# Shaping a minibinder for a winged helix-turn-helix regulator

Our target was a winged helix-turn-helix transcriptional regulator from Pseudomonadota, possibly a single domain of the full protein.

Target sequence: MHKNADKATDLLKALASRNRLLILCHLLDGEKTVGELAGLLELRHAAASQQLSLLRKDGLVTGRRDKQTIYYSLASDEAEQVLAVLHKGFCEPPKKKNRKSGNPRAKPFPCFPV

The site was largely helical, with exposed hydrophobic side chains flanked by charged residues and loops. Facing it was a 77-residue minibinder.

Starting design: DRALRRLARAFDFVVDLFVRAVRSGIDRREVERYFDDTVDAILDIPLEDGPLSERERRAARRLLREARRRFYRLISQ

Co-folded model of the target and the binder:
Amino acid sequence: MHKNADKATDLLKALASRNRLLILCHLLDGEKTVGELAGLLELRHAAASQQLSLLRKDGLVTGRRDKQTIYYSLASDEAEQVLAVLHKGFCEPPKKKNRKSGNPRAKPFPCFPV
Amino acid sequence: DRALRRLARAFDFVVDLFVRAVRSGIDRREVERYFDDTVDAILDIPLEDGPLSERERRAARRLLREARRRFYRLISQ
Repeated sequence: MHKNADKATDLLKALASRNRLLILCHLLDGEKTVGELAGLLELRHAAASQQLSLLRKDGLVTGRRDKQTIYYSLASDEAEQVLAVLHKGFCEPPKKKNRKSGNPRAKPFPCFPV
Repeated sequence: DRALRRLARAFDFVVDLFVRAVRSGIDRREVERYFDDTVDAILDIPLEDGPLSERERRAARRLLREARRRFYRLISQ
């Protein structure tokens, strides 16, 4: 099954899963480790790792090794574009800012689920 | 009130996305199943500003039913 439609189907399937949808949305603002994603989703590491394995198998995320750590990021420009539109539909830029004094590189807040 | 408008926009986007998927030739039964699951998943995701009130949840379910009706109407054309 080697169709471009299979990639679109894999994206639709991922959107239909709460945990995979949230992982993809959190990756919009940069790469993250499994530990960071587990914390953000309130999942055990093994559960988050299982979700990331599914997303990697479907070509929606990729891993970059830096020493003993894997940093996951979005691997599909099409998925990134679709997720960005969905994310903006849910979110307005927040009034409040969670950054402390210091680095002004503010990330878009993950307002999905908002 | 603002949360409900954002849900309505998200549901509209999801409808349009999944209608395009059907029209592009992706298997219709799969798209229908994924659509239903996606709109349900969107309702179950915790909101940044806290959970929806019961009144807001009832209105959100109405928005979901309207989105579902629109989706099925559009793919029947």

The binder's first helix laid F13, L17 and F18 across a patch formed by the target's L12, V82, V85 and L86. Its second helix ran from Y34, beside the target's K13, to I45, against the target's L21 and L22.

Every structure and outcome here was computed, not measured. Each trial mutated the current lead, meaning the best design so far, and was compared with it.

## 1. F13L, I26D and E48R

With F13L, I26D and E48R, predicted binding was weaker, though the variant's placement was uncertain. The binder's F13 had covered the target's V82, V85 and L86, while I26 met the target's A8 and E48 its C111. Shrinking the ring or charging a hydrophobic contact could each have cost packing. The starting design remained the current lead.

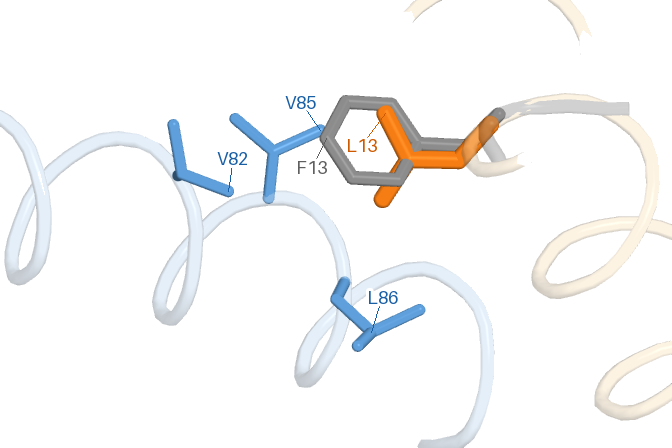
F13L laid onto the earlier pose, with the old side chain gray, the new one orange and target residues V82, V85 and L86 blue. Only one of the repeated predictions is pictured each time, with dashes for its possible hydrogen bonds; the text counts only contacts that most of the models share.

## 2. R6Q, F13A and I42V

R6Q, F13A and I42V lowered predicted affinity, again without a reliable pose. The binder's R6 and I42 had both leaned on the target's F90, and R6 had hydrogen-bonded to its backbone. All three replacements were smaller, and alanine in particular would probably leave the patch under F13 uncovered. None was kept.

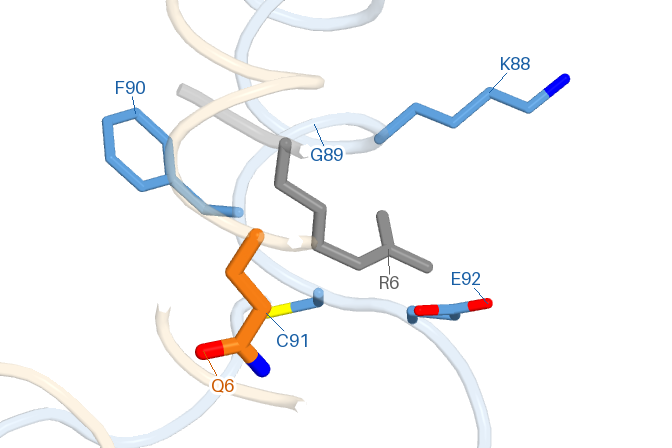
R6Q beside target residues K88 through E92.

## 3. R2A, A10Y and D37Q

Together, R2A, A10Y and D37Q were predicted to destabilize the complex and were dropped. The binder's R2 had formed a salt bridge with the target's E92, which alanine cannot do. A10 had rested on the target's F90, where tyrosine might crowd, and D37 on its A16. With no trustworthy pose, these remained guesses.

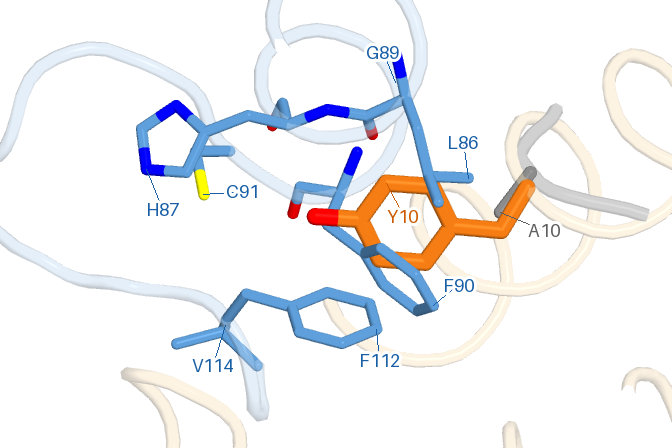
A10Y laid onto the earlier pose, near the target's L86, G89 and F90.

## 4. D49S

D49S alone was predicted to diminish binding and was set aside. This aspartate in the binder's second helix had no persistent target contact, and the variant could not be placed confidently, so the contacts offered no explanation.

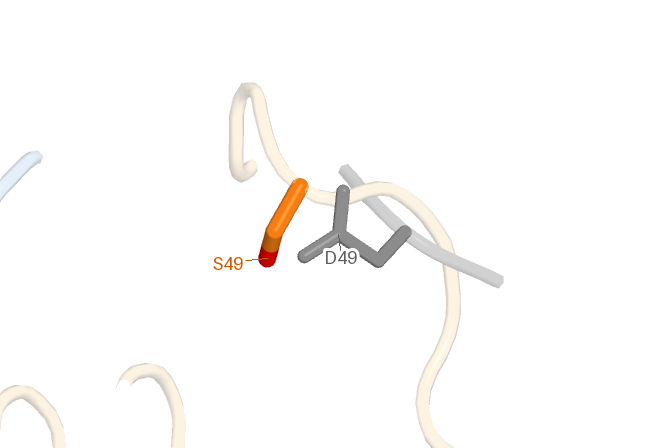
D49S, with no target residue close enough to be drawn.

## 5. I45G

Predicted affinity was lower with I45G, and the pose was doubtful. The binder's I45 had nestled against the target's L21, L22 and F112. Glycine removes that hydrophobic side chain and tends to loosen helices, either of which could account for the result. Isoleucine stayed.

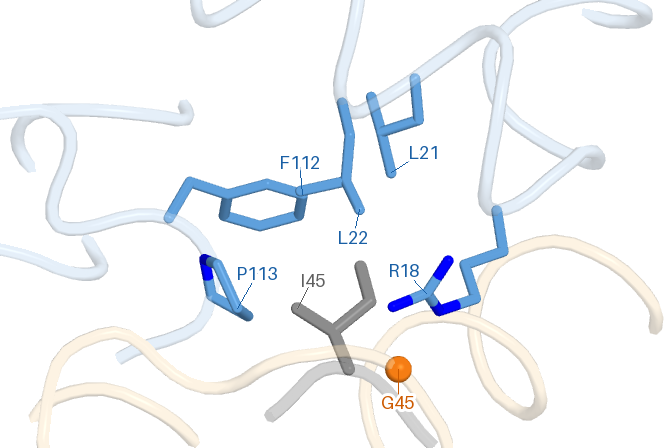
I45G laid onto the earlier pose, near the target's L21, L22 and F112.

## 6. R6N, R20K and P46F

The combination of R6N, R20K and P46F gave weaker predicted binding and was discarded. The binder's R6 had reached the target's F90 and P46 its P113, whereas R20 had no stable partner. Asparagine may have been too short to replace arginine, but there was no dependable pose to check.

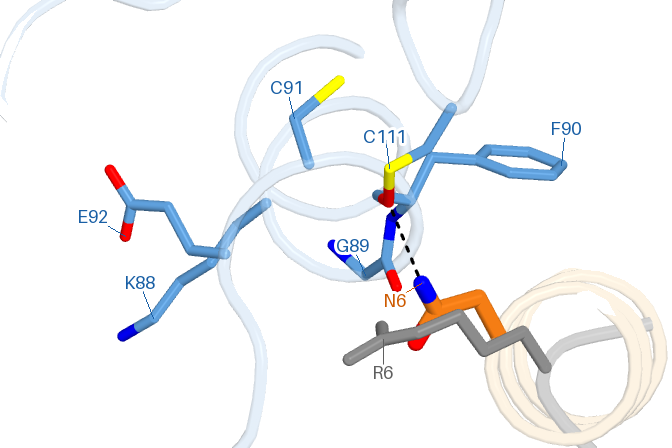
R6N near the target's K88, F90 and E92.

## 7. R6Y, V14G and D37A

R6Y, V14G and D37A were predicted to diminish binding, with the placement unresolved. Previously, the binder's R6 had engaged the target's F90, V14 had grazed L86, and D37 had lain against A16. A glycine within the first helix may have unsettled it, though no mutation was isolated. The current lead stood.

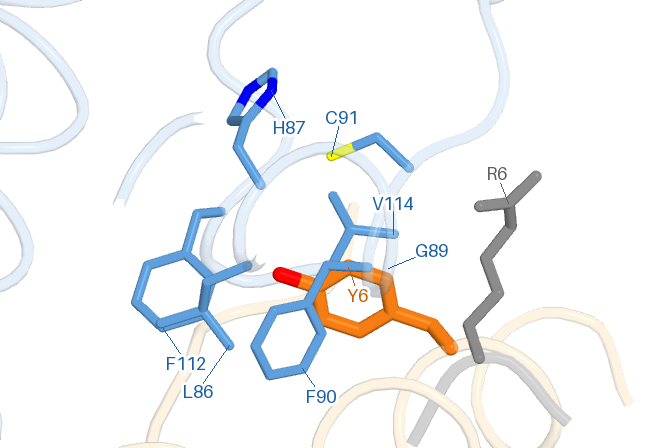
R6Y laid onto the earlier pose, near the target's G89, F90 and C91.

## 8. P46F, D49S and G50H

With P46F, D49S and G50H, predicted affinity was much higher, and this variant became the current lead. The new side chains did little directly: F46 lost proline's contact with the target's P113, S49 only brushed C111 and P113, and H50, in a loop, had no consistent partner.

Elsewhere, the binder's E48 left the target's C111 for a salt bridge with R18, and the binder's R6 lost its backbone hydrogen bond. Perhaps the end of the second helix rearranged, letting opposite charges pair. Notice that D49S and P46F had each appeared in unfavorable trials, so context seemed to matter.

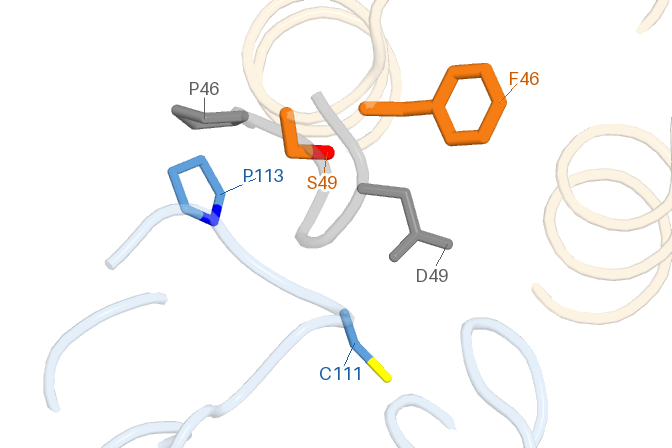
D49S and P46F near the target's C111 and P113, with the old binder laid onto the new pose.

## 9. L7M, L17V and I26F

L7M, L17V and I26F were predicted to destabilize the complex substantially, leaving no credible pose. The binder's L7 had skimmed the target's G89 and F90, L17 had pressed on L12 and V82, and I26 on A8. Valine might have fallen short, or phenylalanine proved too bulky. We kept none of them.

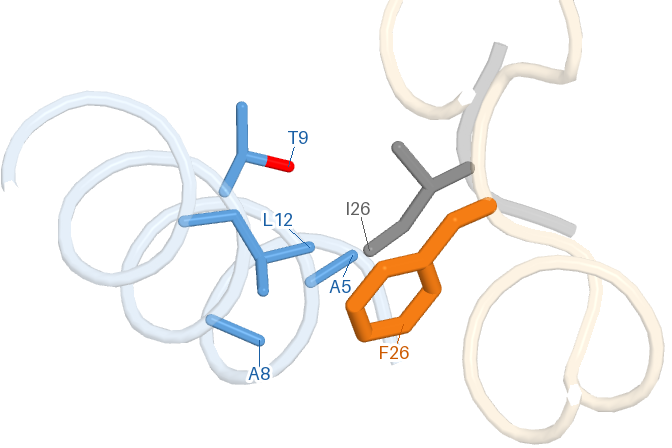
I26F beside the target's A5, A8, T9 and L12.

## 10. E30R, I42V and E48D

Predicted binding weakened with E30R, I42V and E48D, so they were dropped. The binder's position 30 still only grazed the target's T9. D48 preserved the salt bridge to the target's R18, and the binder's D44 added another. However, V42 gave up isoleucine's packing on the target's F90, just brushing L21, and the binder's I26 came off A8. Lost packing may have outweighed the extra charge pair.

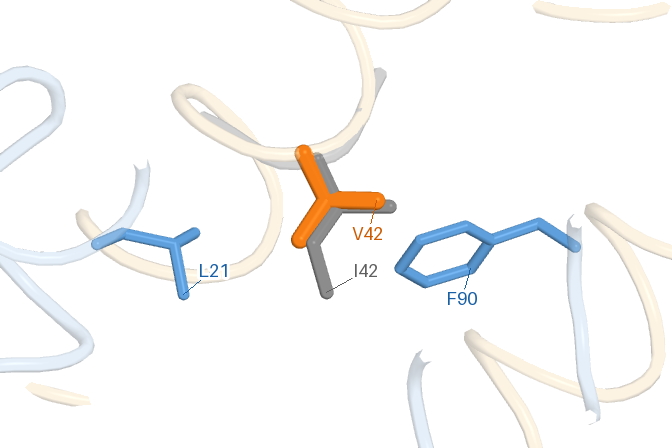
I42V with the target's L21 and F90.

## 11. F18H

The single mutation F18H was predicted to boost binding and entered the current lead. Both rings, in the binder's first helix, packed against the target's L12, so the contacts did not explain the gain. Histidine is smaller and more polar, which might suit a partly exposed position.

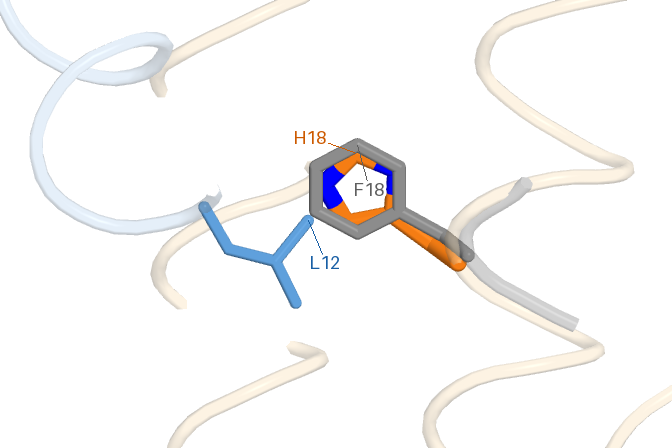
F18H next to the target's L12.

## 12. R9E, A41N and I42V

R9E, A41N and I42V were predicted to stabilize the complex, and all three joined the current lead. Like the alanine before it, N41 packed on the target's R18, but it added hydrogen bonds to the backbone of L15 and A16. A short amide is well suited to satisfying exposed backbone, making this a plausible, though unisolated, source of the gain.

The binder's position 9 had no regular contact either way, and this time V42 held on to the target's F90. The pose also shifted: the binder's I45 traded the target's R18 and F112 for L21 and F90, while the binder's A10 stopped packing on F90.

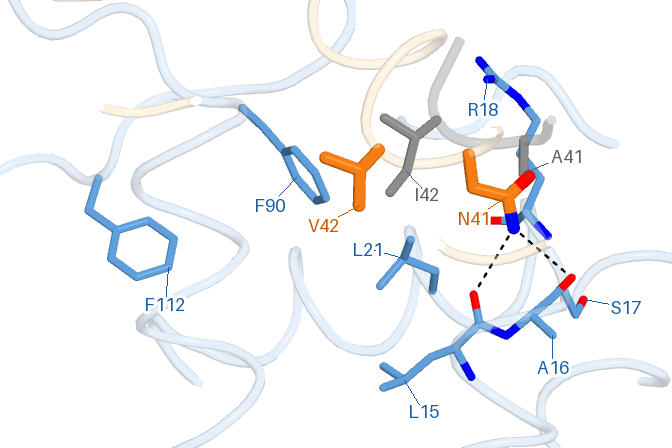
A41N and I42V near the target's L15, A16, R18 and F90.

## 13. A10S, N41K and E48N

Predicted affinity was far lower with A10S, N41K and E48N, and the current lead was retained. Where alanine had made only light contacts, S10 gained a hydrogen bond to the backbone of the target's G89. But K41 lost both of asparagine's backbone bonds, and N48 lost the salt bridge to the target's R18. Removing a negative partner while placing lysine against that arginine probably compounded the damage.

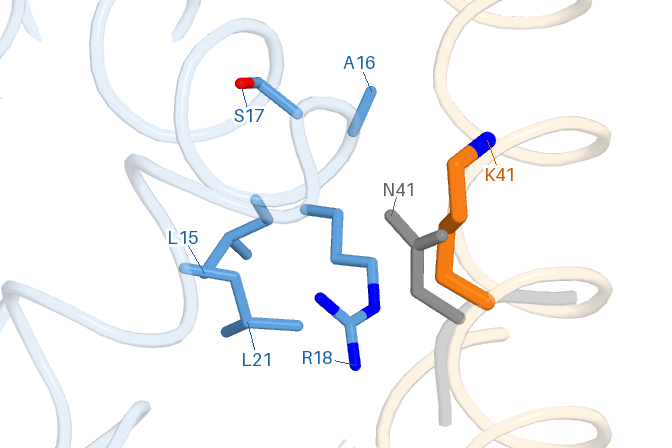
N41K beside the target's L15, A16 and R18.

## 14. L7P, Y34R and S49W

L7P, Y34R and S49W made predicted binding much weaker and were rejected. Contacts changed modestly: P7 still grazed the target's G89, R34 kept tyrosine's contacts with L12, K13 and A16, and W49, like serine, only skimmed the target's tail. The binder's H50 gained a hydrogen bond to the target's F90 backbone, while its L17 left V82. Proline could have strained the first helix, and arginine may have been repelled by the target's K13.

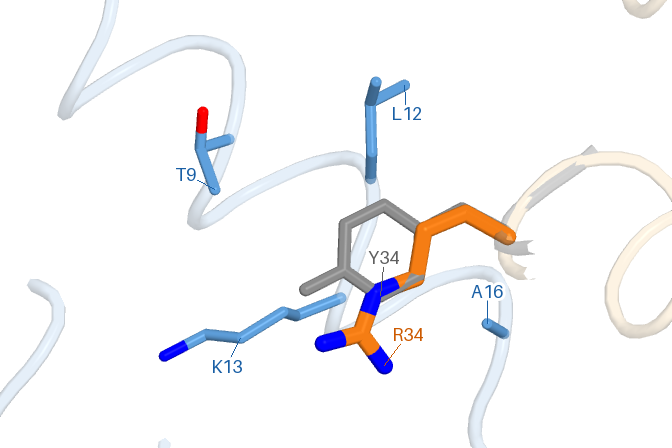
Y34R facing the target's T9, L12, K13 and A16.

## 15. E30A

E30A left predicted affinity essentially unchanged and was not adopted. The binder's glutamate had made only glancing contact with the target's T9, and alanine made no lasting contact, suggesting that this peripheral side chain contributed little.

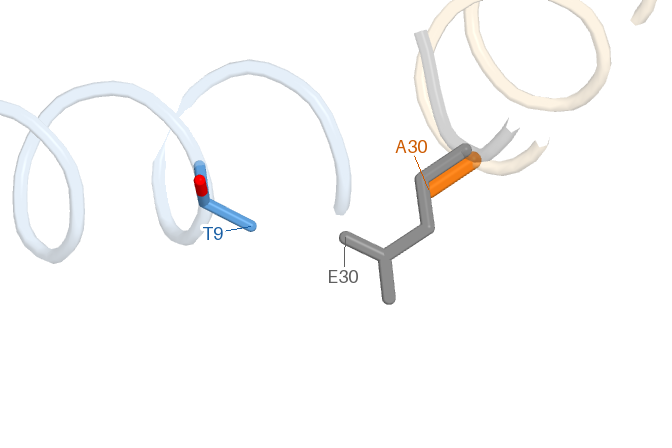
E30A near the target's T9.

## 16. L7A, V14T and L17M

With L7A, V14T and L17M, predicted binding was about the same, and the current lead stayed. A7 formed a backbone-to-backbone hydrogen bond with the target's G89, and T14 grazed L86 as valine had. Flexible M17 kept the target's L12 and V82 and also reached L15. More contacts, then, brought no clear predicted benefit.

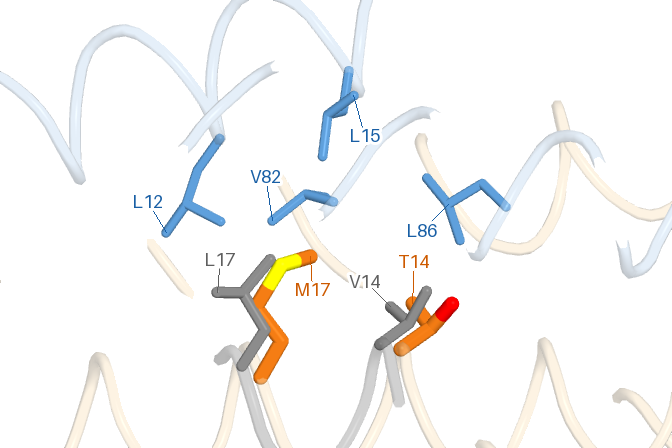
L17M and V14T with the target's L12, L15, V82 and L86.

## 17. I26L, Y34L and P51R

I26L, Y34L and P51R had no appreciable effect on predicted affinity and were not carried forward. L34 met the same target residues as tyrosine, hinting that a ring was unnecessary. L26 kept the target's A5 but lost A8, and R51 exchanged a faint touch on E92 for packing on N103. The binder's E30 gained a salt bridge with the target's K13, while its L17 lost V82, so gains and losses may have cancelled.

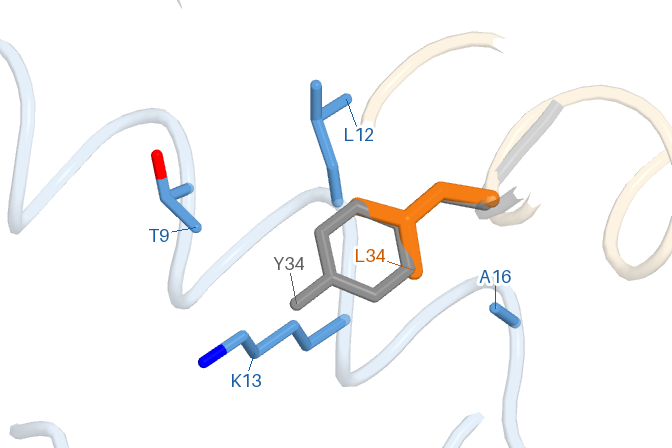
Y34L against the target's L12, K13 and A16.

## 18. V31L, D37E and N41S

V31L, D37E and N41S were predicted to diminish binding and were left behind. L31 still brushed the target's L12, and E37 still packed on A16. S41 stayed against the target's R18 but lost both backbone hydrogen bonds, probably because serine was too short. That loss was the likeliest explanation.

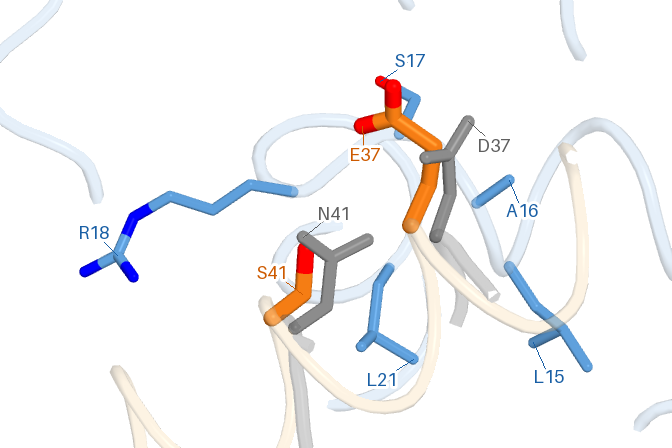
N41S and D37E near the target's L15, A16 and R18.

## What this target wants

The best design overall came from trial 12 and carried R9E, F18H, A41N, I42V, P46F, D49S and G50H. Its predicted binding was much stronger than the starting design's, with a confidently modelled interface.

Final design: DRALRRLAEAFDFVVDLHVRAVRSGIDRREVERYFDDTVDNVLDIFLESHPLSERERRAARRLLREARRRFYRLISQ

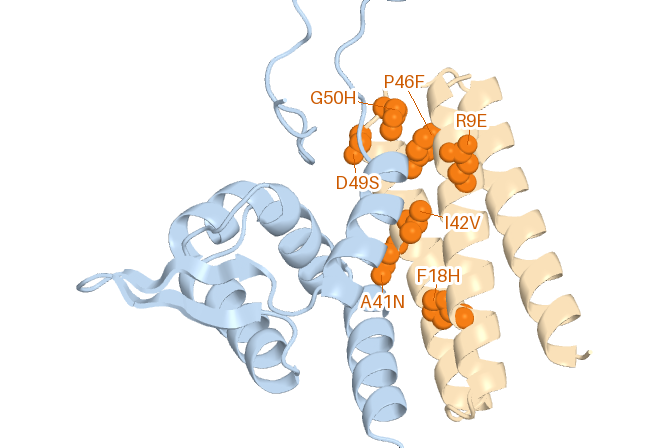
The final complex, with the target pale blue, the binder pale orange and side chains that differ from the start as orange spheres.

The predictions favored hydrophobic coverage: the binder's F13 on the target's V82 and V85, leucine or methionine at 17 on L12 and V82, and tyrosine or leucine at 34 across L12, K13 and A16. The binder's V42 and I45 covered the target's F90, with I45 also reaching L21 and L22. At binder position 18, histidine was preferred to phenylalanine.

They also favored well-placed polar groups. The binder's T38 and N41 hydrogen-bonded to the target's backbone around A16, and an acidic residue at 48 paired with the target's R18. The binder's H50 ultimately packed on the target's F90 and E92 and hydrogen-bonded to the C91 backbone.

They argued against stripping the side chain from binder position 45. More tentatively, since these mutations came in groups, they disfavored shrinking F13, replacing N41, putting glycine or proline within the first helix, and setting positive charges against the target's K13 or R18.